Biochemist: A proline set within a helix marks this site on our target, a YCII-related domain-containing protein from Xylariales.

The target sequence is MAFRFRTVRRVLQPVSARAQPDTIRFTRNLAAKTQMASITTPPPGKFEWLVVVPDKPGTQQKRLEVRPLHFEGLKPLIESQQLKTGGAVLNDKPDSDDPSKFDWYGSTLVLVAESKEEVKALLQNDIYTKSGVWDVDNALILAAKYAFRYP

The starting 70-residue minibinder is QSYPFLRQLSIPELEQMLAGLKRELPEFEAALRENPNDWKVQEESGMLRRMTIKMMKHLEAEIARKKAAQ

In silico complex, binder last:
């Protein structure tokens, strides 16, 4: 048995099989699970709402051109944590990464609000609605209880 | 002209939108500069930069038109 290897391994010396290492690993695993389980905590009286809003036909170019104004309108909702996620939804997986080639269905959002009526009002006030991109009358608006939210 | 919906907005609303785009344009330019080899950043921020510049010009023109009509 080479003393050199034991001495070198003492630099990276693992804690011997004591309850403390298992206790630390258990506590770390519990904290990770707790963190994942608590990703959905809206204020009292509010809930998370899943939105899928279709674009009106023939509006794909307008959607791209108005997008900077749309993003500006979302910033207050992001900063207040009322908008939890959002993006475009497509009819299928695209063949290209060029956004001008996408087959746009519309948008999706997750909004914190007290009611479906409040959510619909937020959609109606968006520049995509005012510019004629979004078909809010045909939007899917559902109360959601998300179990997971991974990076 | 391309954006008739702007005519329905007030001068304060148009000015708030313009101010927002003026704040964001440097961020898109910085993203392009700082990520020269990230093709997704180049495509997305490049498109946003181009559309932002285009929309700013339309906002400025509509604001000027409305102020001249006051």
């Amino acid at each position: 048995m080479a003393f050199r290897f034991r001495t070198v391994r003492r630099v990276l010396q693992p804690v011997s099989a004591r309850a403390q290492p298992d206790t630390i690993r258990f506590t770390r695993n519990l904290a990770a699970k707790t963190q994942m389980a608590s990703i959905t905590t809206p204020p009292p009286g509010k809930f998370e709402w899943l939105v899928v809003v279709p674009d009106k036909p023939g509006t794909q170019q307008k959607r791209l051109e108005v997008r900077p104004l749309h993003f500006e309108g979302l910033k207050p909702l992001i900063e207040s944590q009322q908008l939890k996620t959002g993006g475009a939804v497509l009819n299928d997986k695209p063949d290209s990464d060029d956004p001008s080639k996408f087959d746009w269905y519309g948008s999706t959002l997750v909004l914190v609000a007290e009611s479906k009526e409040e959510v619909k009002a937020l959609l109606q006030n968006d520049i995509y609605t005012k510019s004629g991109v979004w078909d809010v009358d045909n939007a899917l608006i559902l109360a959601a209880k998300y179990a997971f939210r991974y990076p | 002209q391309s954006y008739p919906f702007l005519r329905q907005l007030s001068i304060p609303e148009l000015e708030q939108m313009l101010a927002g785009l003026k704040r964001e344009l440097p961020e898109f330019e910085a993203a392009l500069r700082e990520n020269p080899n990230d093709w997704k950043v180049q495509e997305e921020s490049g498109m946003l930069r181009r559309m932002t510049i285009k929309m700013m010009k339309h906002l400025e023109a509509e604001i000027a038109r409305k102020k001249a009509a006051q």

Structural biologist: Every structure and binding outcome we discuss is computed, not measured.

Biochemist: What does M to R at binder position 51 do?

Structural biologist: It brings a large predicted loss. M51, on helix 3, lies against target L64, E65 and the proline, P68. Arginine only grazes L64, and the binder shifts. This spot probably accommodates a long, charged side chain poorly.

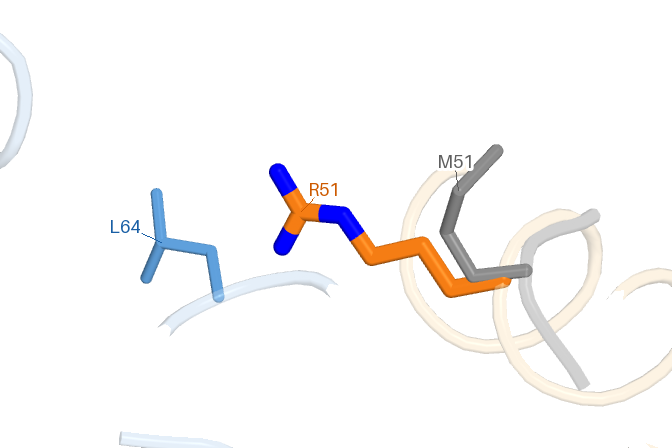
M to R at position 51 near target L64, with the old binder overlaid on the new pose (old side chain gray, new orange, target residues blue). The close-ups each come from a single predicted structure, whose polar contacts are dashed; only those that persist from model to model count as bonds in the text.

Biochemist: And E to D at position 43?

Structural biologist: That is predicted to be neutral. E43, on helix 3, touches target P99 but sits near the similarly negative D98. The shorter aspartate keeps that charge and makes no lasting contact, and the pose moves.

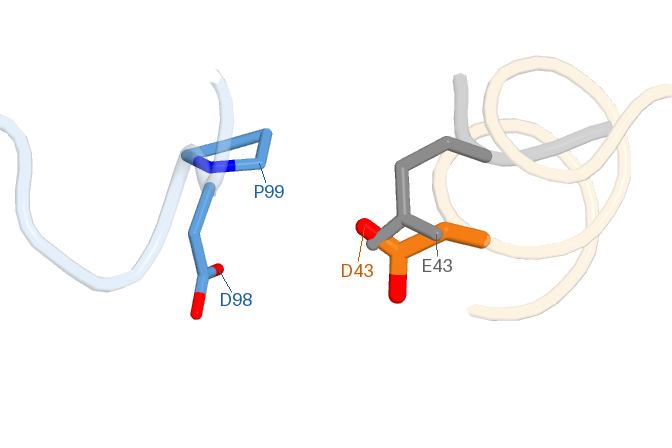
E to D at position 43, with target D98 and P99.

Biochemist: What about M to E at position 51 with M to V at position 55?

Structural biologist: This variant underperforms badly in silico. The two helix 3 methionines cover target L64, E65, V66, P68 and L69. With both replaced, the binder cannot be placed reliably, and neither mutation can be blamed alone.

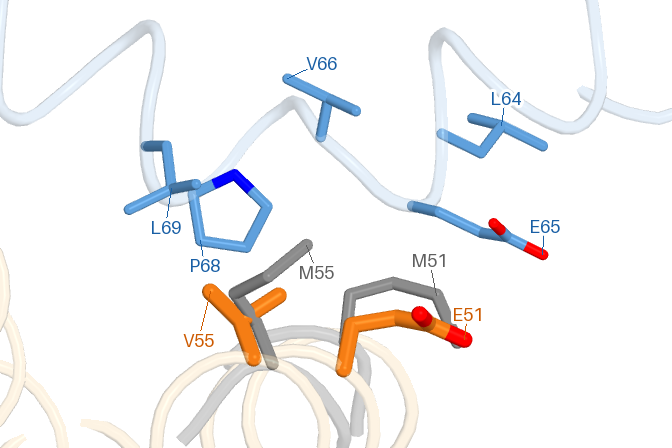
M to E at position 51 and M to V at position 55, with target L64, E65, V66, P68 and L69.

Biochemist: How does E to A at position 43 fare?

Structural biologist: It gives a predicted gain and becomes the best design so far. Alanine only brushes target P99. Since aspartate makes no difference, the benefit plausibly comes from removing negative charge beside target D98.

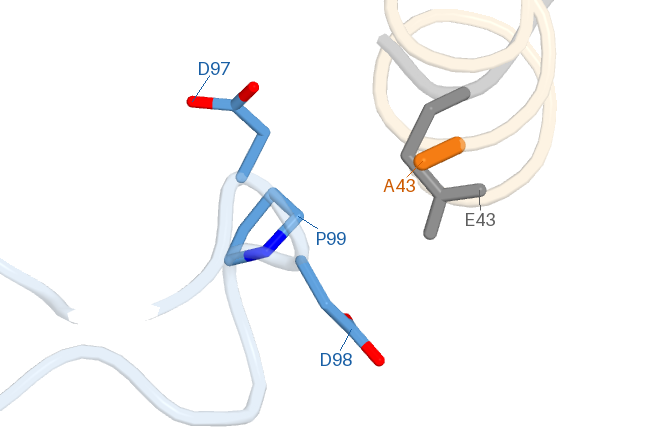
E to A at position 43, with target D97, D98 and P99.

Biochemist: And W to G at position 39 with M to A at position 51?

Structural biologist: The pair is predicted to be beneficial, and both carry forward. On helix 3, W39 rests against target D97, which glycine hardly reaches. A51 gives up target L64 but keeps E65 and P68. Less bulk may let the helix settle, though the two contributions cannot be separated.

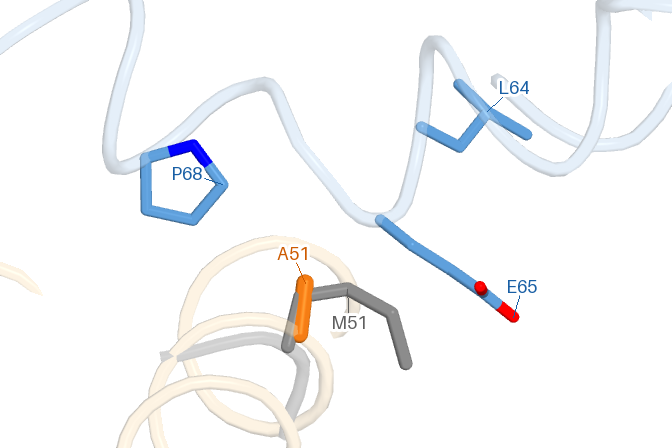
M to A at position 51, with target L64, E65 and P68.

Biochemist: What happens with L to A at position 21?

Structural biologist: The predicted effect is strongly negative. L21 reaches from helix 2 to target P68 and L69, and with alanine no dependable arrangement emerges. A methyl group is probably too small to cover that hydrophobic patch.

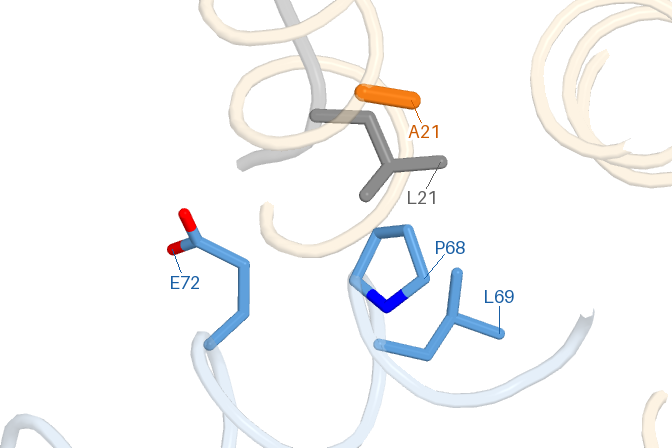
L to A at position 21, with target P68, L69 and E72.

Biochemist: How about F to S at position 5 with M to V at position 55?

Structural biologist: They are predicted to be highly deleterious. F5, on helix 1, sits against target V66, I127 and S131, while M55 meets V66 and L69. The variant's placement is uncertain, perhaps because both mutations remove nonpolar surface around V66.

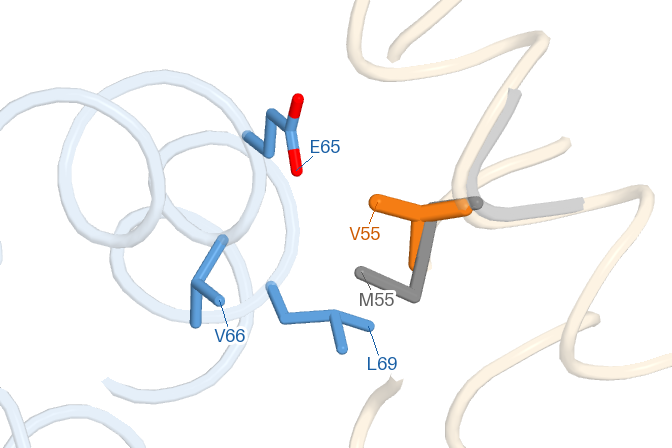
M to V at position 55, overlaid on the earlier pose, with target E65, V66 and L69.

Biochemist: And K to H at position 40?

Structural biologist: There is essentially no predicted change, so lysine stays. K40, on helix 3, touches target D97. Histidine keeps that contact and adds hydrogen bonds to D97, which may merely replace bonds to water.

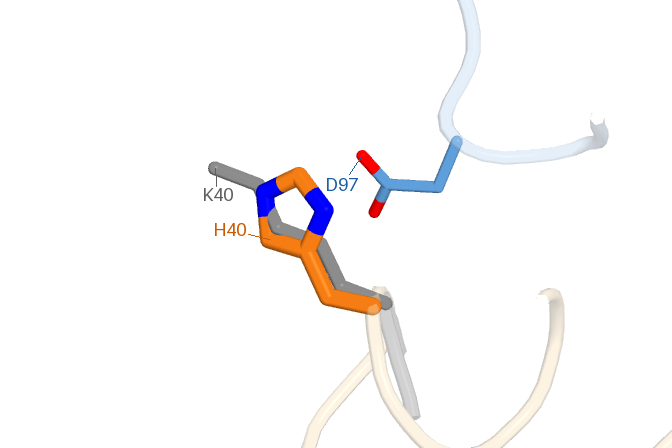
K to H at position 40, with target D97.

Biochemist: What does L to F at position 21 give?

Structural biologist: A large predicted loss. Leucine's fit against target P68 and L69 gives way to a complex that cannot be modelled confidently. Phenylalanine is hydrophobic too, so its broad, rigid ring is the likely problem.

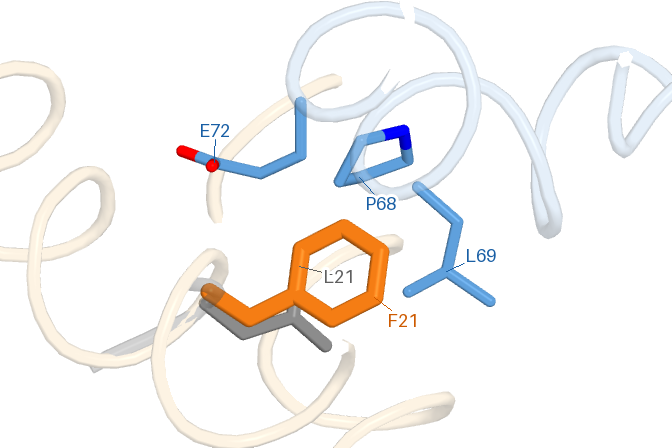
L to F at position 21, overlaid on the earlier pose, with target P68, L69 and E72.

Biochemist: And M to S at position 55?

Structural biologist: The predicted effect is neutral, and methionine remains. Serine keeps target L69 but loses V66. The binder shifts, so that its M17 and L21 leave L69 while its Y3 and F5 arrive there, with Y3 also reaching V66. That rearrangement may compensate.

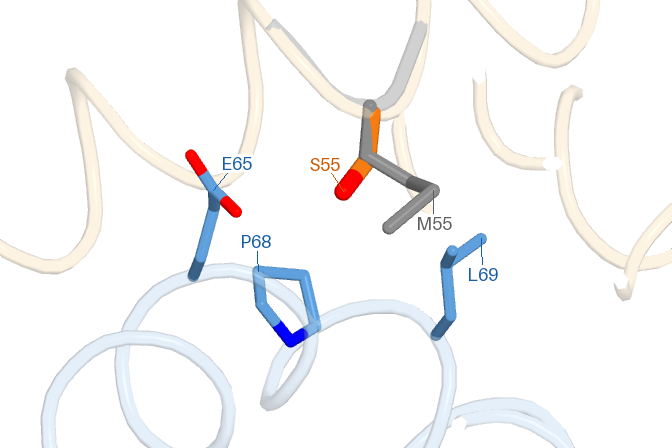
M to S at position 55, with the old binder overlaid on the new pose beside target E65, P68 and L69.

Biochemist: How does F to I at position 5 compare?

Structural biologist: It underperforms the best design so far in silico. Isoleucine retains target I127 and picks up K130, but loses V66 and S131. The salt bridge from binder E44 to target R67 also disappears. A branched side chain seems unable to span the patch as the ring does.

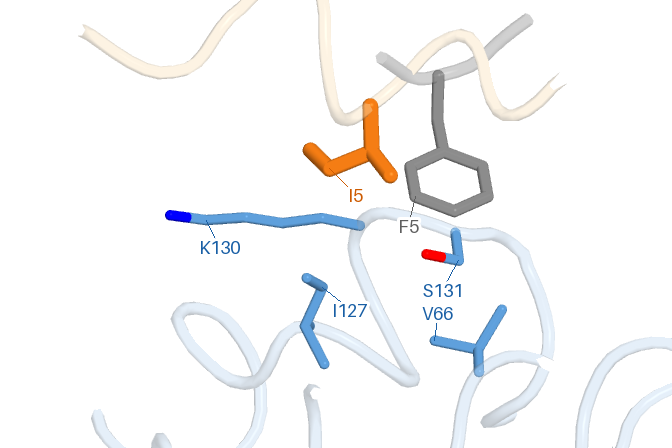
F to I at position 5, with target V66, I127, K130 and S131.

Biochemist: What about E to A at position 27 with A to I at position 51?

Structural biologist: Together they bring a predicted loss. Position 27, on helix 2, makes no persistent contact either way. I51 adds target L64 to E65 and P68, but binder E44 and L48 both lose target R67. Bulk at 51 may unseat helix 3, although the mutation at 27 could also matter.

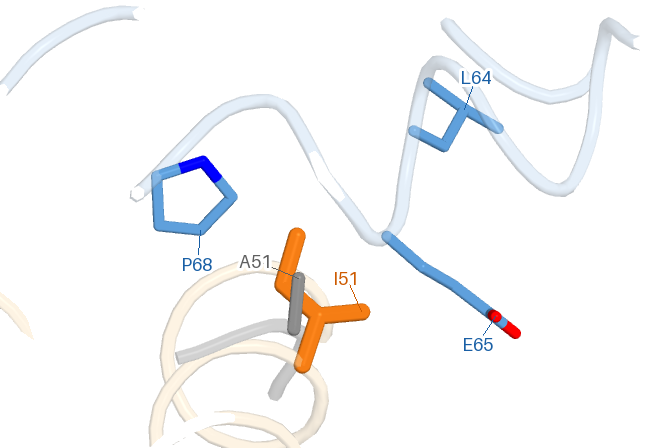
A to I at position 51, with target L64, E65 and P68.

Biochemist: And E to R at position 24?

Structural biologist: It performs about equally in silico and is not kept. E24, on helix 2, lies against target E72, acid beside acid. Arginine removes that pairing but scarcely meets E72, and binder R23 now sits near target K75, possibly trading one repulsion for another.

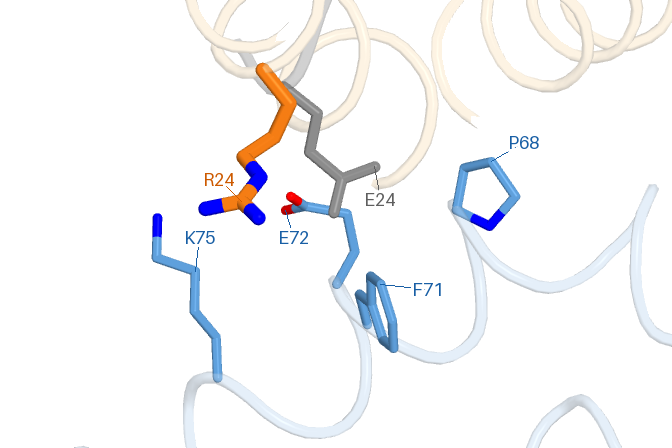
E to R at position 24, with target P68, F71, E72 and K75.

Biochemist: What of L to I at position 21 with E to L at position 27?

Structural biologist: The pair is predicted to be neutral, and neither carries forward. Isoleucine preserves leucine's contacts with target P68 and L69 and adds E72, while position 27 still has no stable partner. A few contacts lapse elsewhere, including binder T52 with P68. A leucine-sized side chain appears sufficient at 21.

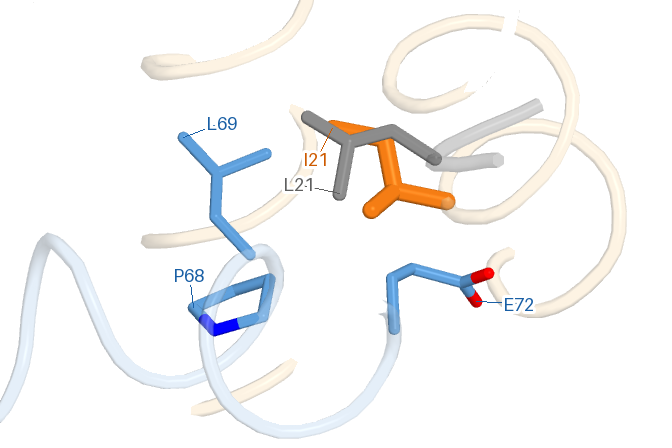
L to I at position 21, with target P68, L69 and E72.

Biochemist: And E to A at position 24?

Structural biologist: The predicted effect is positive, making this the best design so far. Where glutamate presses against target E72, alanine just skims it. Relief of repulsion is plausible, but arginine also removes the acid without a gain, so being small or uncharged probably matters too.

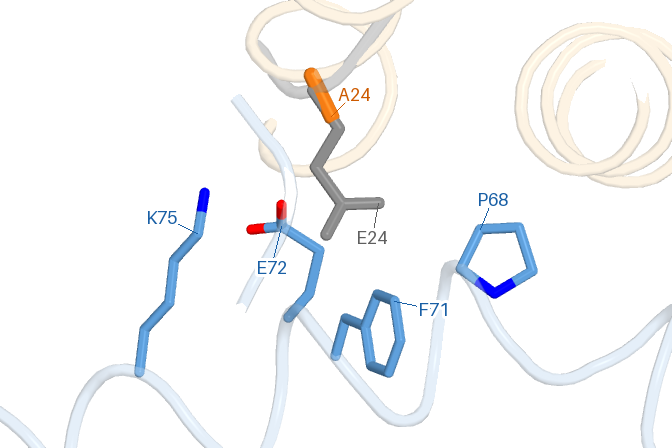
E to A at position 24, with target P68, F71, E72 and K75.

Biochemist: What does F to S at position 5 do alone?

Structural biologist: It is predicted to be severely deleterious. The ring's contacts with target V66, I127 and S131 vanish, serine touches only K130, and the binder moves. With isoleucine's milder loss, this suggests a need for a large hydrophobic surface here.

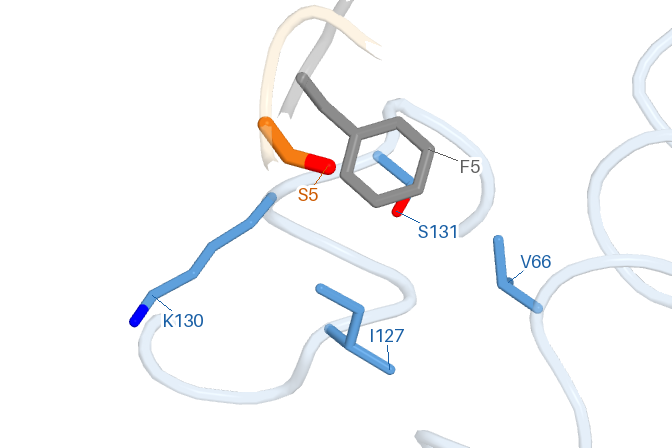
F to S at position 5, with target V66, I127, K130 and S131.

Biochemist: Which design is best overall?

Structural biologist: The one combining E to A at positions 24 and 43, W to G at position 39 and M to A at position 51. It far outperforms the start in silico, with a confidently predicted interface.

Its sequence is QSYPFLRQLSIPELEQMLAGLKRALPEFEAALRENPNDGKVQAESGMLRRATIKMMKHLEAEIARKKAAQ

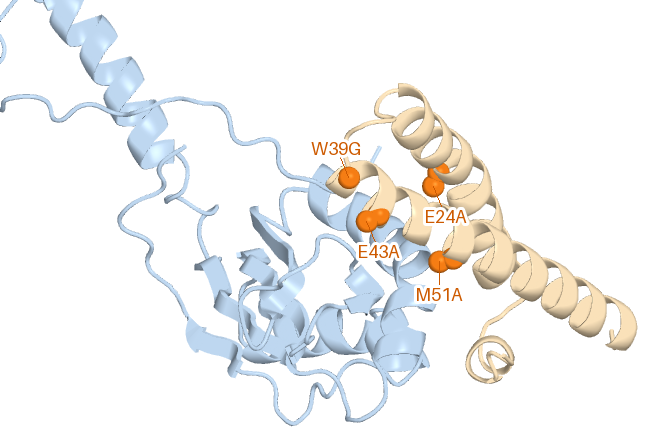
The final complex, with the target pale blue, the binder pale orange and side chains that differ from the start as orange spheres.

Biochemist: So what does this target want from a binder?

Structural biologist: The predictions favor an aromatic ring at binder position 5, against target V66, I127 and S131, and a medium-sized aliphatic side chain at 21, against target P68 and L69. They favor small, uncharged residues at 24 and 43, beside target E72 and D98, and alanine at 51, at least alongside glycine at 39. M55 covers target V66 and L69, though serine is tolerated. Binder E44 and K54 form modelled salt bridges with target R67 and E65 respectively, but no variant changes either residue.

The predictions argue against shrinking F5, a tiny or aromatic residue at 21, a long charged one at 51, and acids facing the target's own acids.